# A minibinder against a Nocardia MarR family protein

The binder covered a compact patch on a MarR family protein from Nocardia: two helical stretches and the short loop joining them, with the target's C-terminal tail nearby. Much of this surface was made of small side chains, flanked by a glutamate and an arginine.

Target sequence: MTITEARVMAAVKQHGPQSIAEVAANTGLSPRSVRGAVDELAYRGWLRRSGDHWDFTENGRAYINTPRGRNALDVPPLKAQAR

Starting binder, 92 residues: SNYSDDEILQLILAAVINAGSEEEFNEIMAILEKSAAPYLSEEDIKELQEILLAIKNGASVKPFMEFVVENPKAEDALKAFYKELEKARAAQ

Predicted complex (target, then binder):
Amino acid sequence: MTITEARVMAAVKQHGPQSIAEVAANTGLSPRSVRGAVDELAYRGWLRRSGDHWDFTENGRAYINTPRGRNALDVPPLKAQAR
Amino acid sequence: SNYSDDEILQLILAAVINAGSEEEFNEIMAILEKSAAPYLSEEDIKELQEILLAIKNGASVKPFMEFVVENPKAEDALKAFYKELEKARAAQ
Repeated sequence: MTITEARVMAAVKQHGPQSIAEVAANTGLSPRSVRGAVDELAYRGWLRRSGDHWDFTENGRAYINTPRGRNALDVPPLKAQAR
Repeated sequence: SNYSDDEILQLILAAVINAGSEEEFNEIMAILEKSAAPYLSEEDIKELQEILLAIKNGASVKPFMEFVVENPKAEDALKAFYKELEKARAAQ
């Protein structure tokens, strides 16, 4: 799992289901980077689309609640942040 | 001197938020208009400028991210804009 993917998963964990634009706003990642990460996480079966929002699958939610998942999601914020 | 796509968007937002005067903000918007013209329509550039003005005045960055999602060429436009903005700042 890349640091970008970890930031996306952490944002969905913190804020609940989110659109691409909402994840971008909450993480500081570009929408292009967010879409790439979401596509990979969906391919792994950890995220799925519901309307305009992305949320954890049952498997994704199980992963983030393991010790390994919690450690993987403990990533530093993006440095060049706007408010 | 080489910033990632994520960093470029954050640096643009920081430049807009930290513009110290209306004159400085208008200069930044003039650079945006010229540099984004190959990628975005005049109407879309005007919408982007209004979104950035609102952000400077304390509004959420969410409409900016929505604009970028809705306009497939917007990130390329913003990369071109940042390059020209850095040139203008280096010349001061």

Binder helix 4 lay across target I20, A21, E22, A24, A25 and P31. Helix 1 met the target's G28 to S30 loop, with binder D6 hydrogen bonding to target S30 and S33, while helix 5 reached target S30 and R32. All structures and binding changes described here were computed, not measured.

## Helices 1 and 5 around the target loop

The first design carried L9Y, replacing a helix 1 leucine that rested against target S30. Predicted binding moved downward. The variant could not be placed reliably on the target, so I could only infer that the ring was too bulky beside the loop. Leucine stayed.

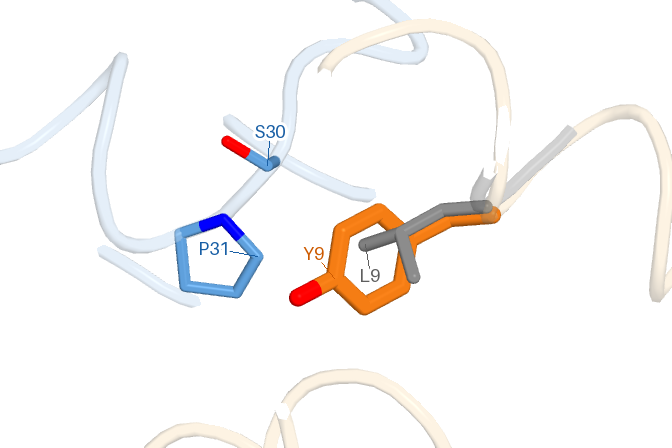
Binder L9Y by target S30 and P31, with the old side chain gray, the new one orange and target residues blue. Dashes in these pictures mark polar contacts in a single prediction; the description keeps to bonds found in a majority of the models.

D76Y changed the helix 5 aspartate that formed a salt bridge with target R32. Under this edit, predicted affinity fell steeply. No dependable model of the complex emerged, but tyrosine has no negative charge to offer the arginine, and that loss probably contributed.

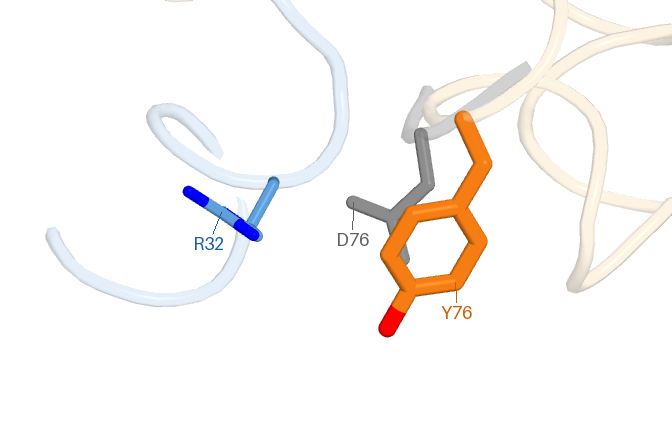
Binder D76Y beside target R32.

L13Y altered a helix 1 leucine with no lasting contact to the target. It greatly weakened predicted binding and left the binding mode uncertain. The contacts did not explain this, although a larger, more polar side chain might have disturbed the binder's own packing.

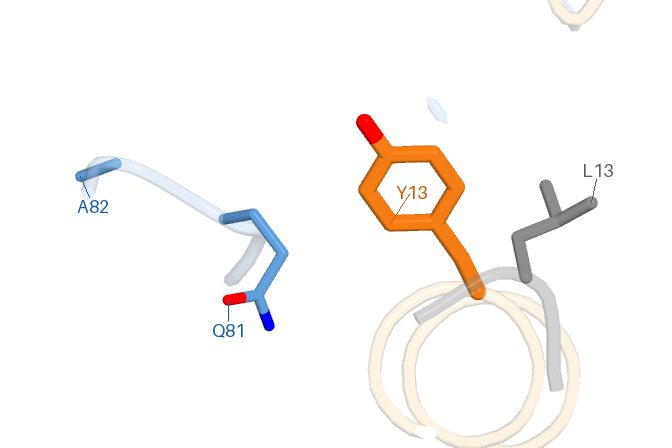
Binder L13Y with target Q81 and A82.

## Helix 4 and its surroundings

G58W+D76E combined a change at a binder loop glycine, which had no regular target partner, with a lengthening of the aspartate paired with target R32. The predicted direction was sharply downward, with no trustworthy placement. Glutamate kept the charge but may have misplaced it, or the loop may have needed glycine's flexibility; the two effects could not be separated.

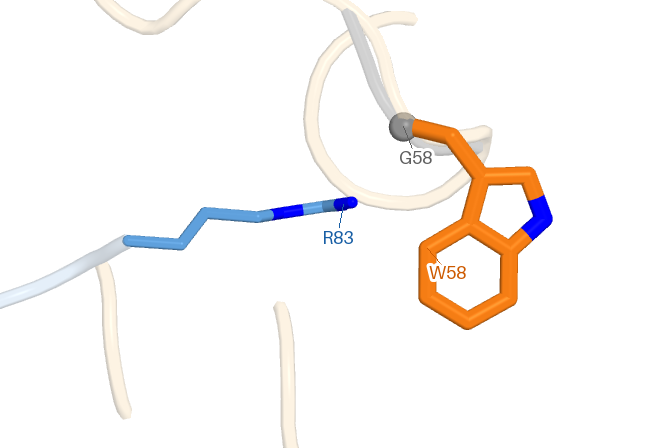
Binder G58W near target R83, with the variant laid onto the earlier design's pose.

I17L+V69A changed a helix 1 isoleucine that grazed target R83 and a helix 4 valine seated on target I20, A21 and P31. With this pair, computed affinity dropped far below that of the start, and the complex was poorly defined. Alanine would cover less of that nonpolar patch, though I17L could have shared the blame.

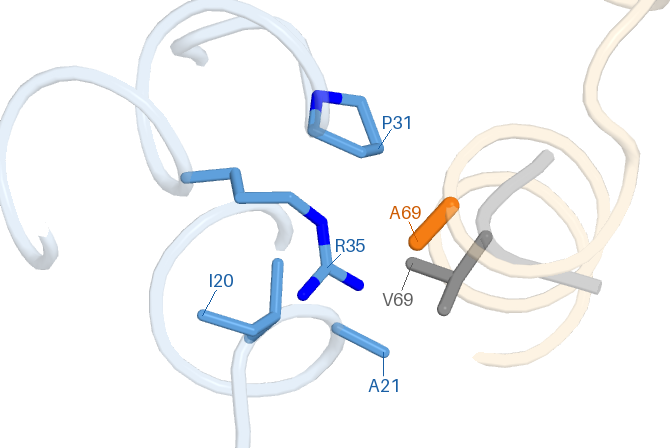
Binder V69A, superposed on the earlier pose, with target I20, A21, P31 and R35.

S60D replaced a binder loop serine just before helix 4 that made no sustained target contact. The edit strengthened predicted binding. The aspartate made no sustained contact either, so the interface gave no explanation. An acidic residue near a helix's N-terminus can stabilize it, which may have helped here. The S60D variant became the best design so far.

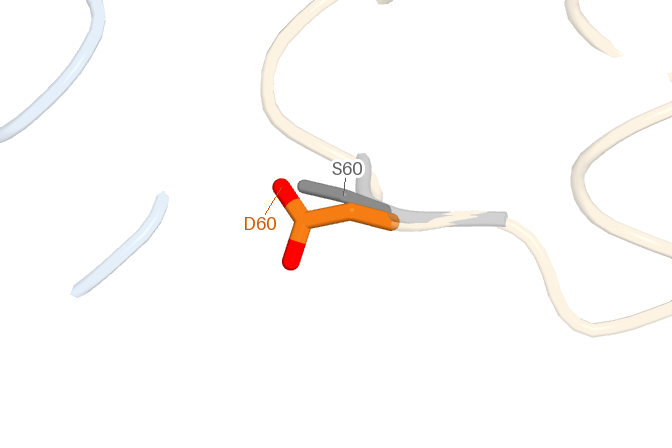
Binder S60D, with no target residue close enough to draw.

On that background, L11M+V69W changed a helix 1 leucine without a steady partner and the valine over target I20, A21 and P31. Binding was predicted to decline. Binder M11 brushed target A80, while W69 retained target I20 and P31, reached R35 and gave up A21. Binder Q10 gained contacts with target K79 and the A80 backbone, but binder E75 lost its hydrogen bond to target S30. The large ring may have shifted the binder, though it was not tested alone. Neither edit was kept.

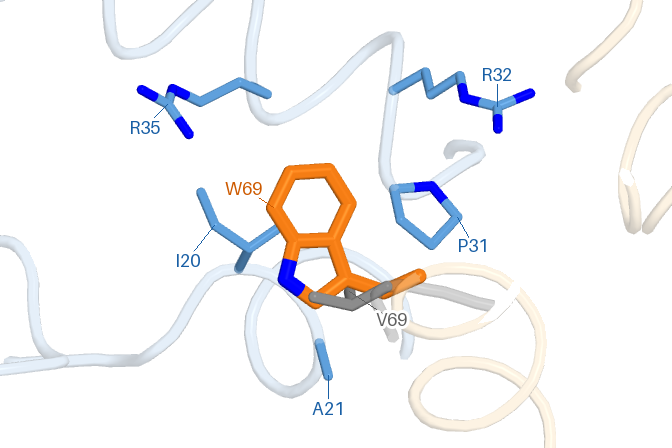
Binder V69W among target I20, A21, P31, R32 and R35.

## The polar contacts and the nonpolar patch

K62N+E75W replaced the helix 4 lysine that formed a salt bridge with target E22, and the helix 5 glutamate that hydrogen bonded to target S30 and the R32 backbone. Under these edits, modelled affinity went down heavily, and no reliable arrangement was found. Giving up polar contacts on both sides of the patch was a plausible cause.

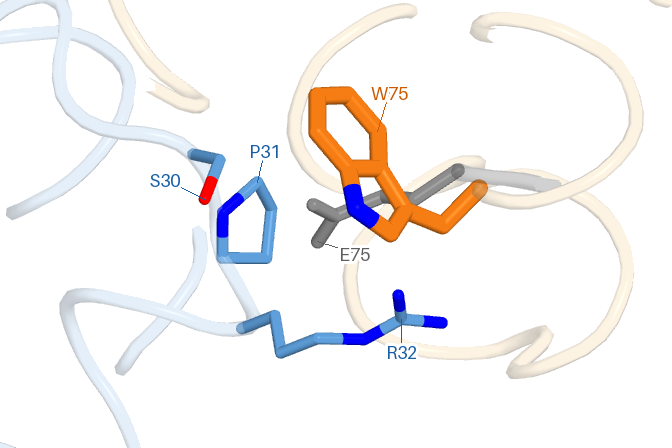
Binder E75W, overlaid on the earlier pose, with target S30, P31 and R32.

In Q10M+V69A, the original helix 1 glutamine hydrogen bonded to the backbone of target G28 and lay against G28, A80 and Q81; the valine covered target I20, A21 and P31. The pair severely weakened predicted binding and gave no convincing complex. Methionine cannot reproduce that hydrogen bond, and alanine buries less surface. Both designs containing V69A had fared badly, but each carried another edit.

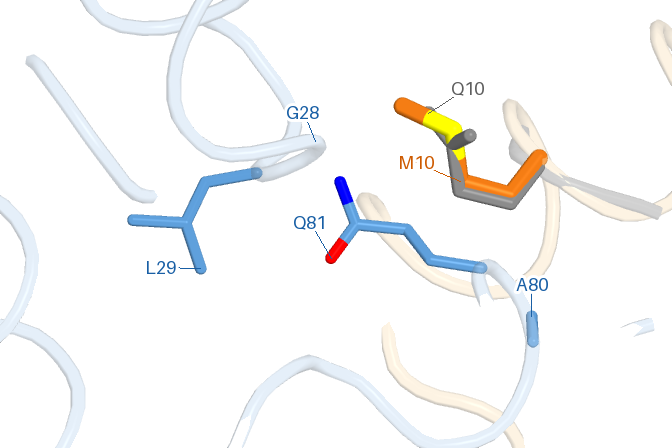
Binder Q10M, placed on the earlier pose, with target G28, L29, A80 and Q81.

L9Y was then made alongside the retained S60D, again replacing the leucine against target S30. Predicted binding went far below that of the best design so far. The placement was again unresolved, consistent with a poor fit for tyrosine against the loop.

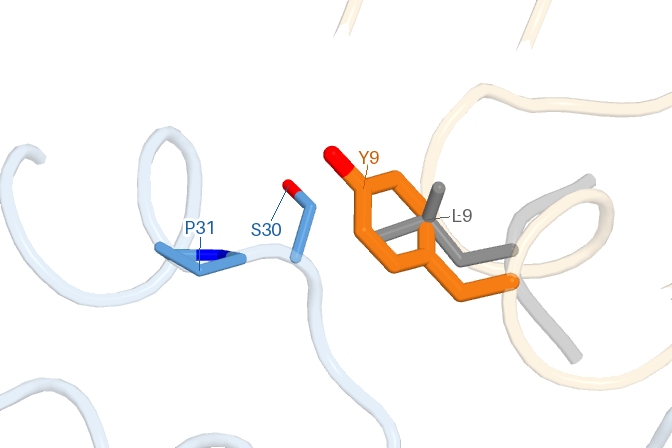
Binder L9Y next to target S30 and P31.

V68N+E75N changed a helix 4 valine touching target P31, together with the glutamate that engaged target S30 and R32. Expected affinity fell a long way, and the new contacts could not be read with confidence. A polar amide would suit the proline ring poorly, while the shorter, neutral side chain at binder position 75 might not reach its partners.

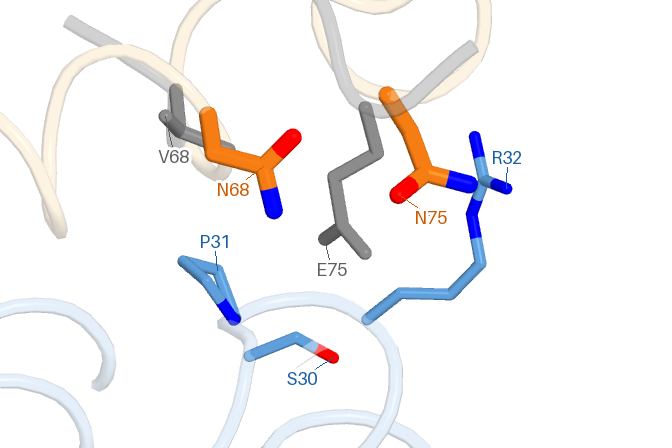
Binder V68N+E75N, superposed on the earlier pose, with target S30, P31 and R32.

M65A trimmed the helix 4 methionine that spread over target A21, A24, A25 and P31. This single edit greatly weakened computed binding, leaving no well-defined pose. Target alanines project very little, so the binder probably needed a long, flexible side chain to fill the space between the helices.

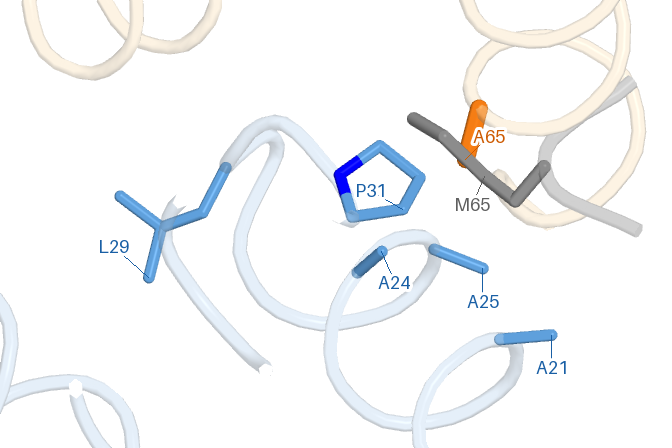
Binder M65A facing target A21, A24, A25, L29 and P31.

## The edges toward target R32 and the tail

D76P put proline in place of the binder aspartate bridging to target R32. The predicted shift in binding was steeply downward. Proline held no steady target contact, and binder E75 lost its hydrogen bond to target S30. Besides removing the charge, proline may have distorted helix 5.

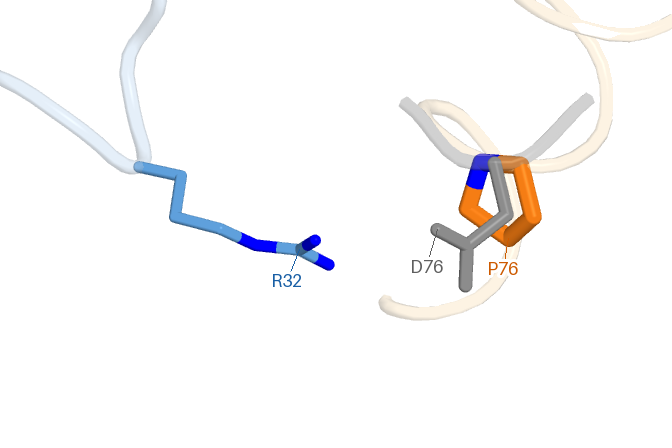
Binder D76P with target R32.

I17E introduced a charge at a helix 1 position that, in the best design so far, had no persistent target contact. Under I17E, predicted affinity decreased. The glutamate found no steady partner. Binder Q10 picked up target L78 and a hydrogen bond to the A80 backbone, while the bond from binder E75 to target S30 disappeared, suggesting a less favorable seating.

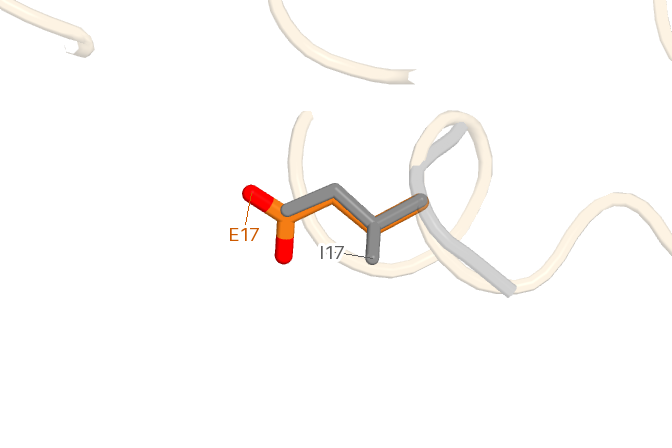
Binder I17E, with no target residue within drawing distance.

D76Q exchanged the aspartate paired with target R32 for a neutral amide. It weakened predicted binding, though less drastically than proline had. Glutamine did not hold on to the target, and binder E75 again let go of target S30. Tyrosine, proline and glutamine had each lost ground alone at this position, pointing to the missing salt bridge as a shared cause.

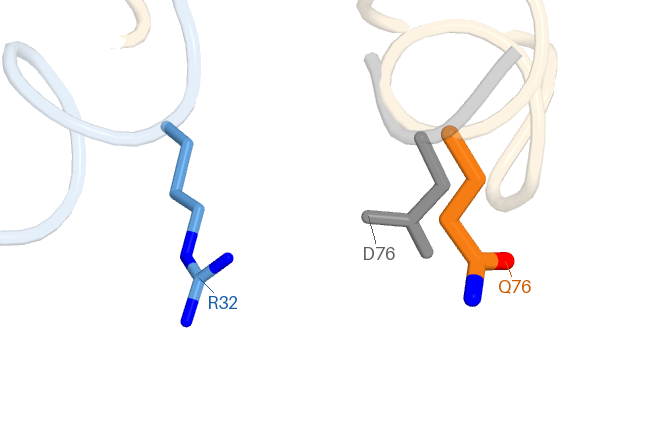
Binder D76Q near target R32.

I17E+F81L paired the helix 1 glutamate substitution with a smaller side chain in helix 5; neither original residue consistently touched the target. Predicted binding moved upward. Neither new residue made a steady contact, so the reason was not visible at the interface. Because I17E alone had lost ground on the same background, F81L made the difference in this pairing, perhaps by repacking the binder, although it was never tried alone. Both edits joined S60D in the best design so far.

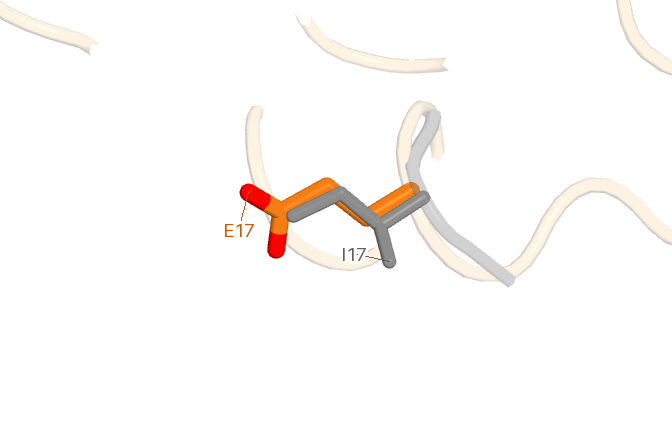
Binder I17E in the I17E+F81L design, with no target residue near enough to show.

## Around target P31

L9Y was applied to this new background, where the leucine still lay on target S30. With it, modelled affinity dropped sharply. This time the contacts were readable: tyrosine touched target S30 and P31, and binder E75 gained a salt bridge to target R32. However, binder Q10 stopped packing against target G28, and hydrogen bonds were lost from binder E75 to target S30 and from the binder P72 backbone to target R32. The ring seemed to make room for itself at its neighbors' expense, and it was not kept.

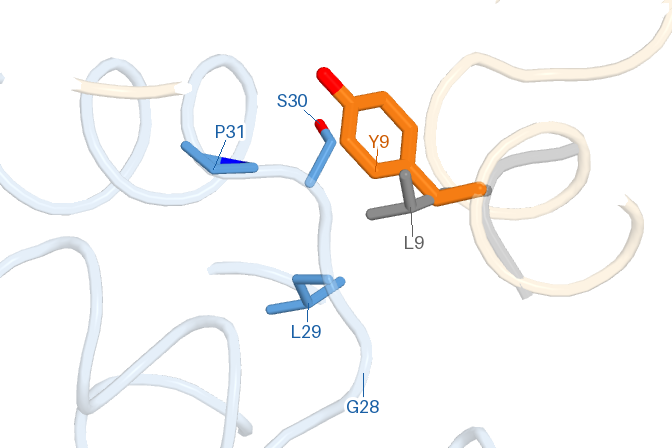
Binder L9Y with target G28, L29, S30 and P31.

V68L lengthened the helix 4 valine that sat against target P31. This edit strengthened predicted binding. Leucine touched the same proline, and its extra reach probably gave a closer nonpolar fit. That reading also agreed with the poor showing of the pair containing V68N. V68L was carried forward.

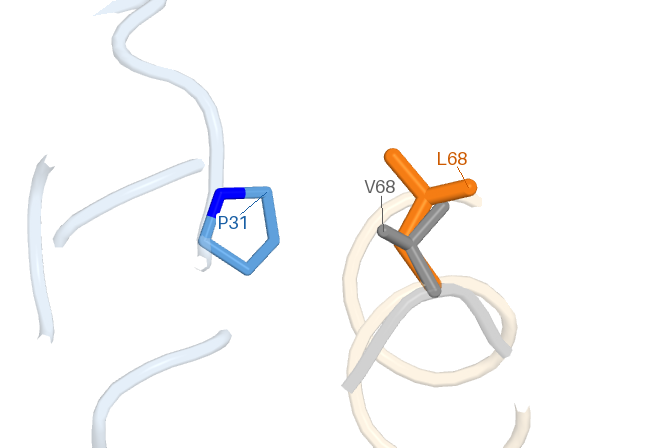
Binder V68L against target P31.

P72Y+E75K changed two helix 5 residues: the proline whose backbone hydrogen bonded to target R32, and the glutamate bonded to target S30 and the R32 backbone. Computed binding turned sharply downward, with no credible pose. Lysine would put positive charge beside the arginine, and replacing proline could have altered the local backbone. Neither edit was isolated or retained.

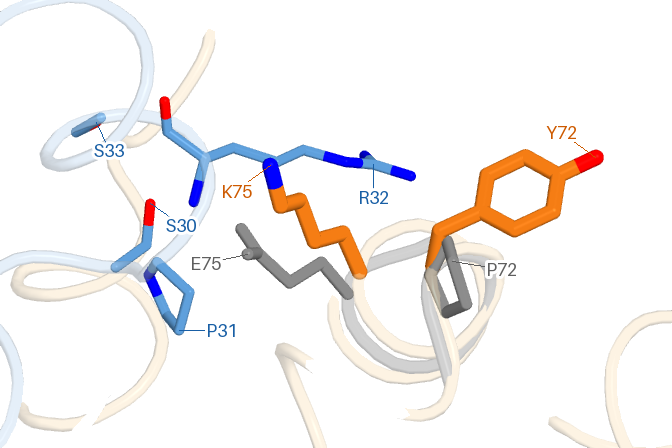
Binder P72Y+E75K, laid onto the earlier pose, with target S30, P31, R32 and S33.

## The whole interface

The best design overall was S60D+I17E+F81L+V68L. It was predicted to bind far better than the start, with a confidently modelled interface. In this complex, binder E17 formed a salt bridge with target R83, a contact not seen when the edit was introduced. Binder K79 sat near the like charge of target R32.

Final sequence: SNYSDDEILQLILAAVENAGSEEEFNEIMAILEKSAAPYLSEEDIKELQEILLAIKNGADVKPFMEFLVENPKAEDALKALYKELEKARAAQ

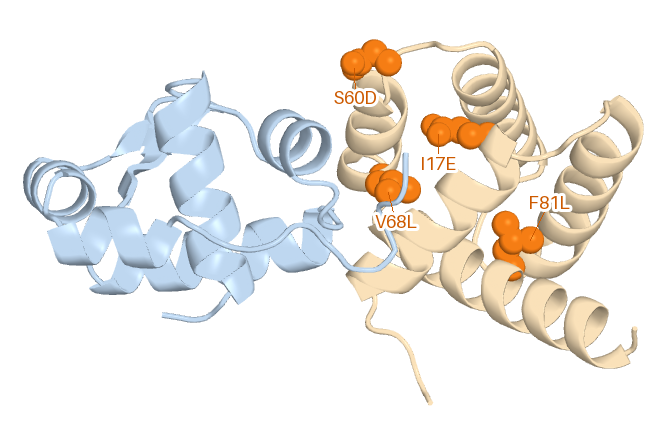
The final complex, with the target pale blue, the binder pale orange and side chains that differ from the start as orange spheres.

The predictions favored a nonpolar helix 4 face fitted to the target's small side chains: a long methionine at binder position 65 over the alanines, leucine at 68 against target P31, and probably a medium-sized residue such as valine at 69. Around it they favored aspartate at binder position 76 for target R32. The best design also kept binder E75 bonded to target S30, Q10 to the target G28 backbone and K62 to target E22, although these were edited only in pairs. Binder D6 held target S30 and S33 but was never varied. Aspartate at 60, and glutamate at 17 together with leucine at 81, were favored for less evident reasons.

The predictions disfavored tyrosine at binder positions 9 and 13, alanine at 65 and neutral residues at 76. They also argued against trading existing contacts for new ones: every losing design with a readable pose had given up the hydrogen bond between binder E75 and target S30.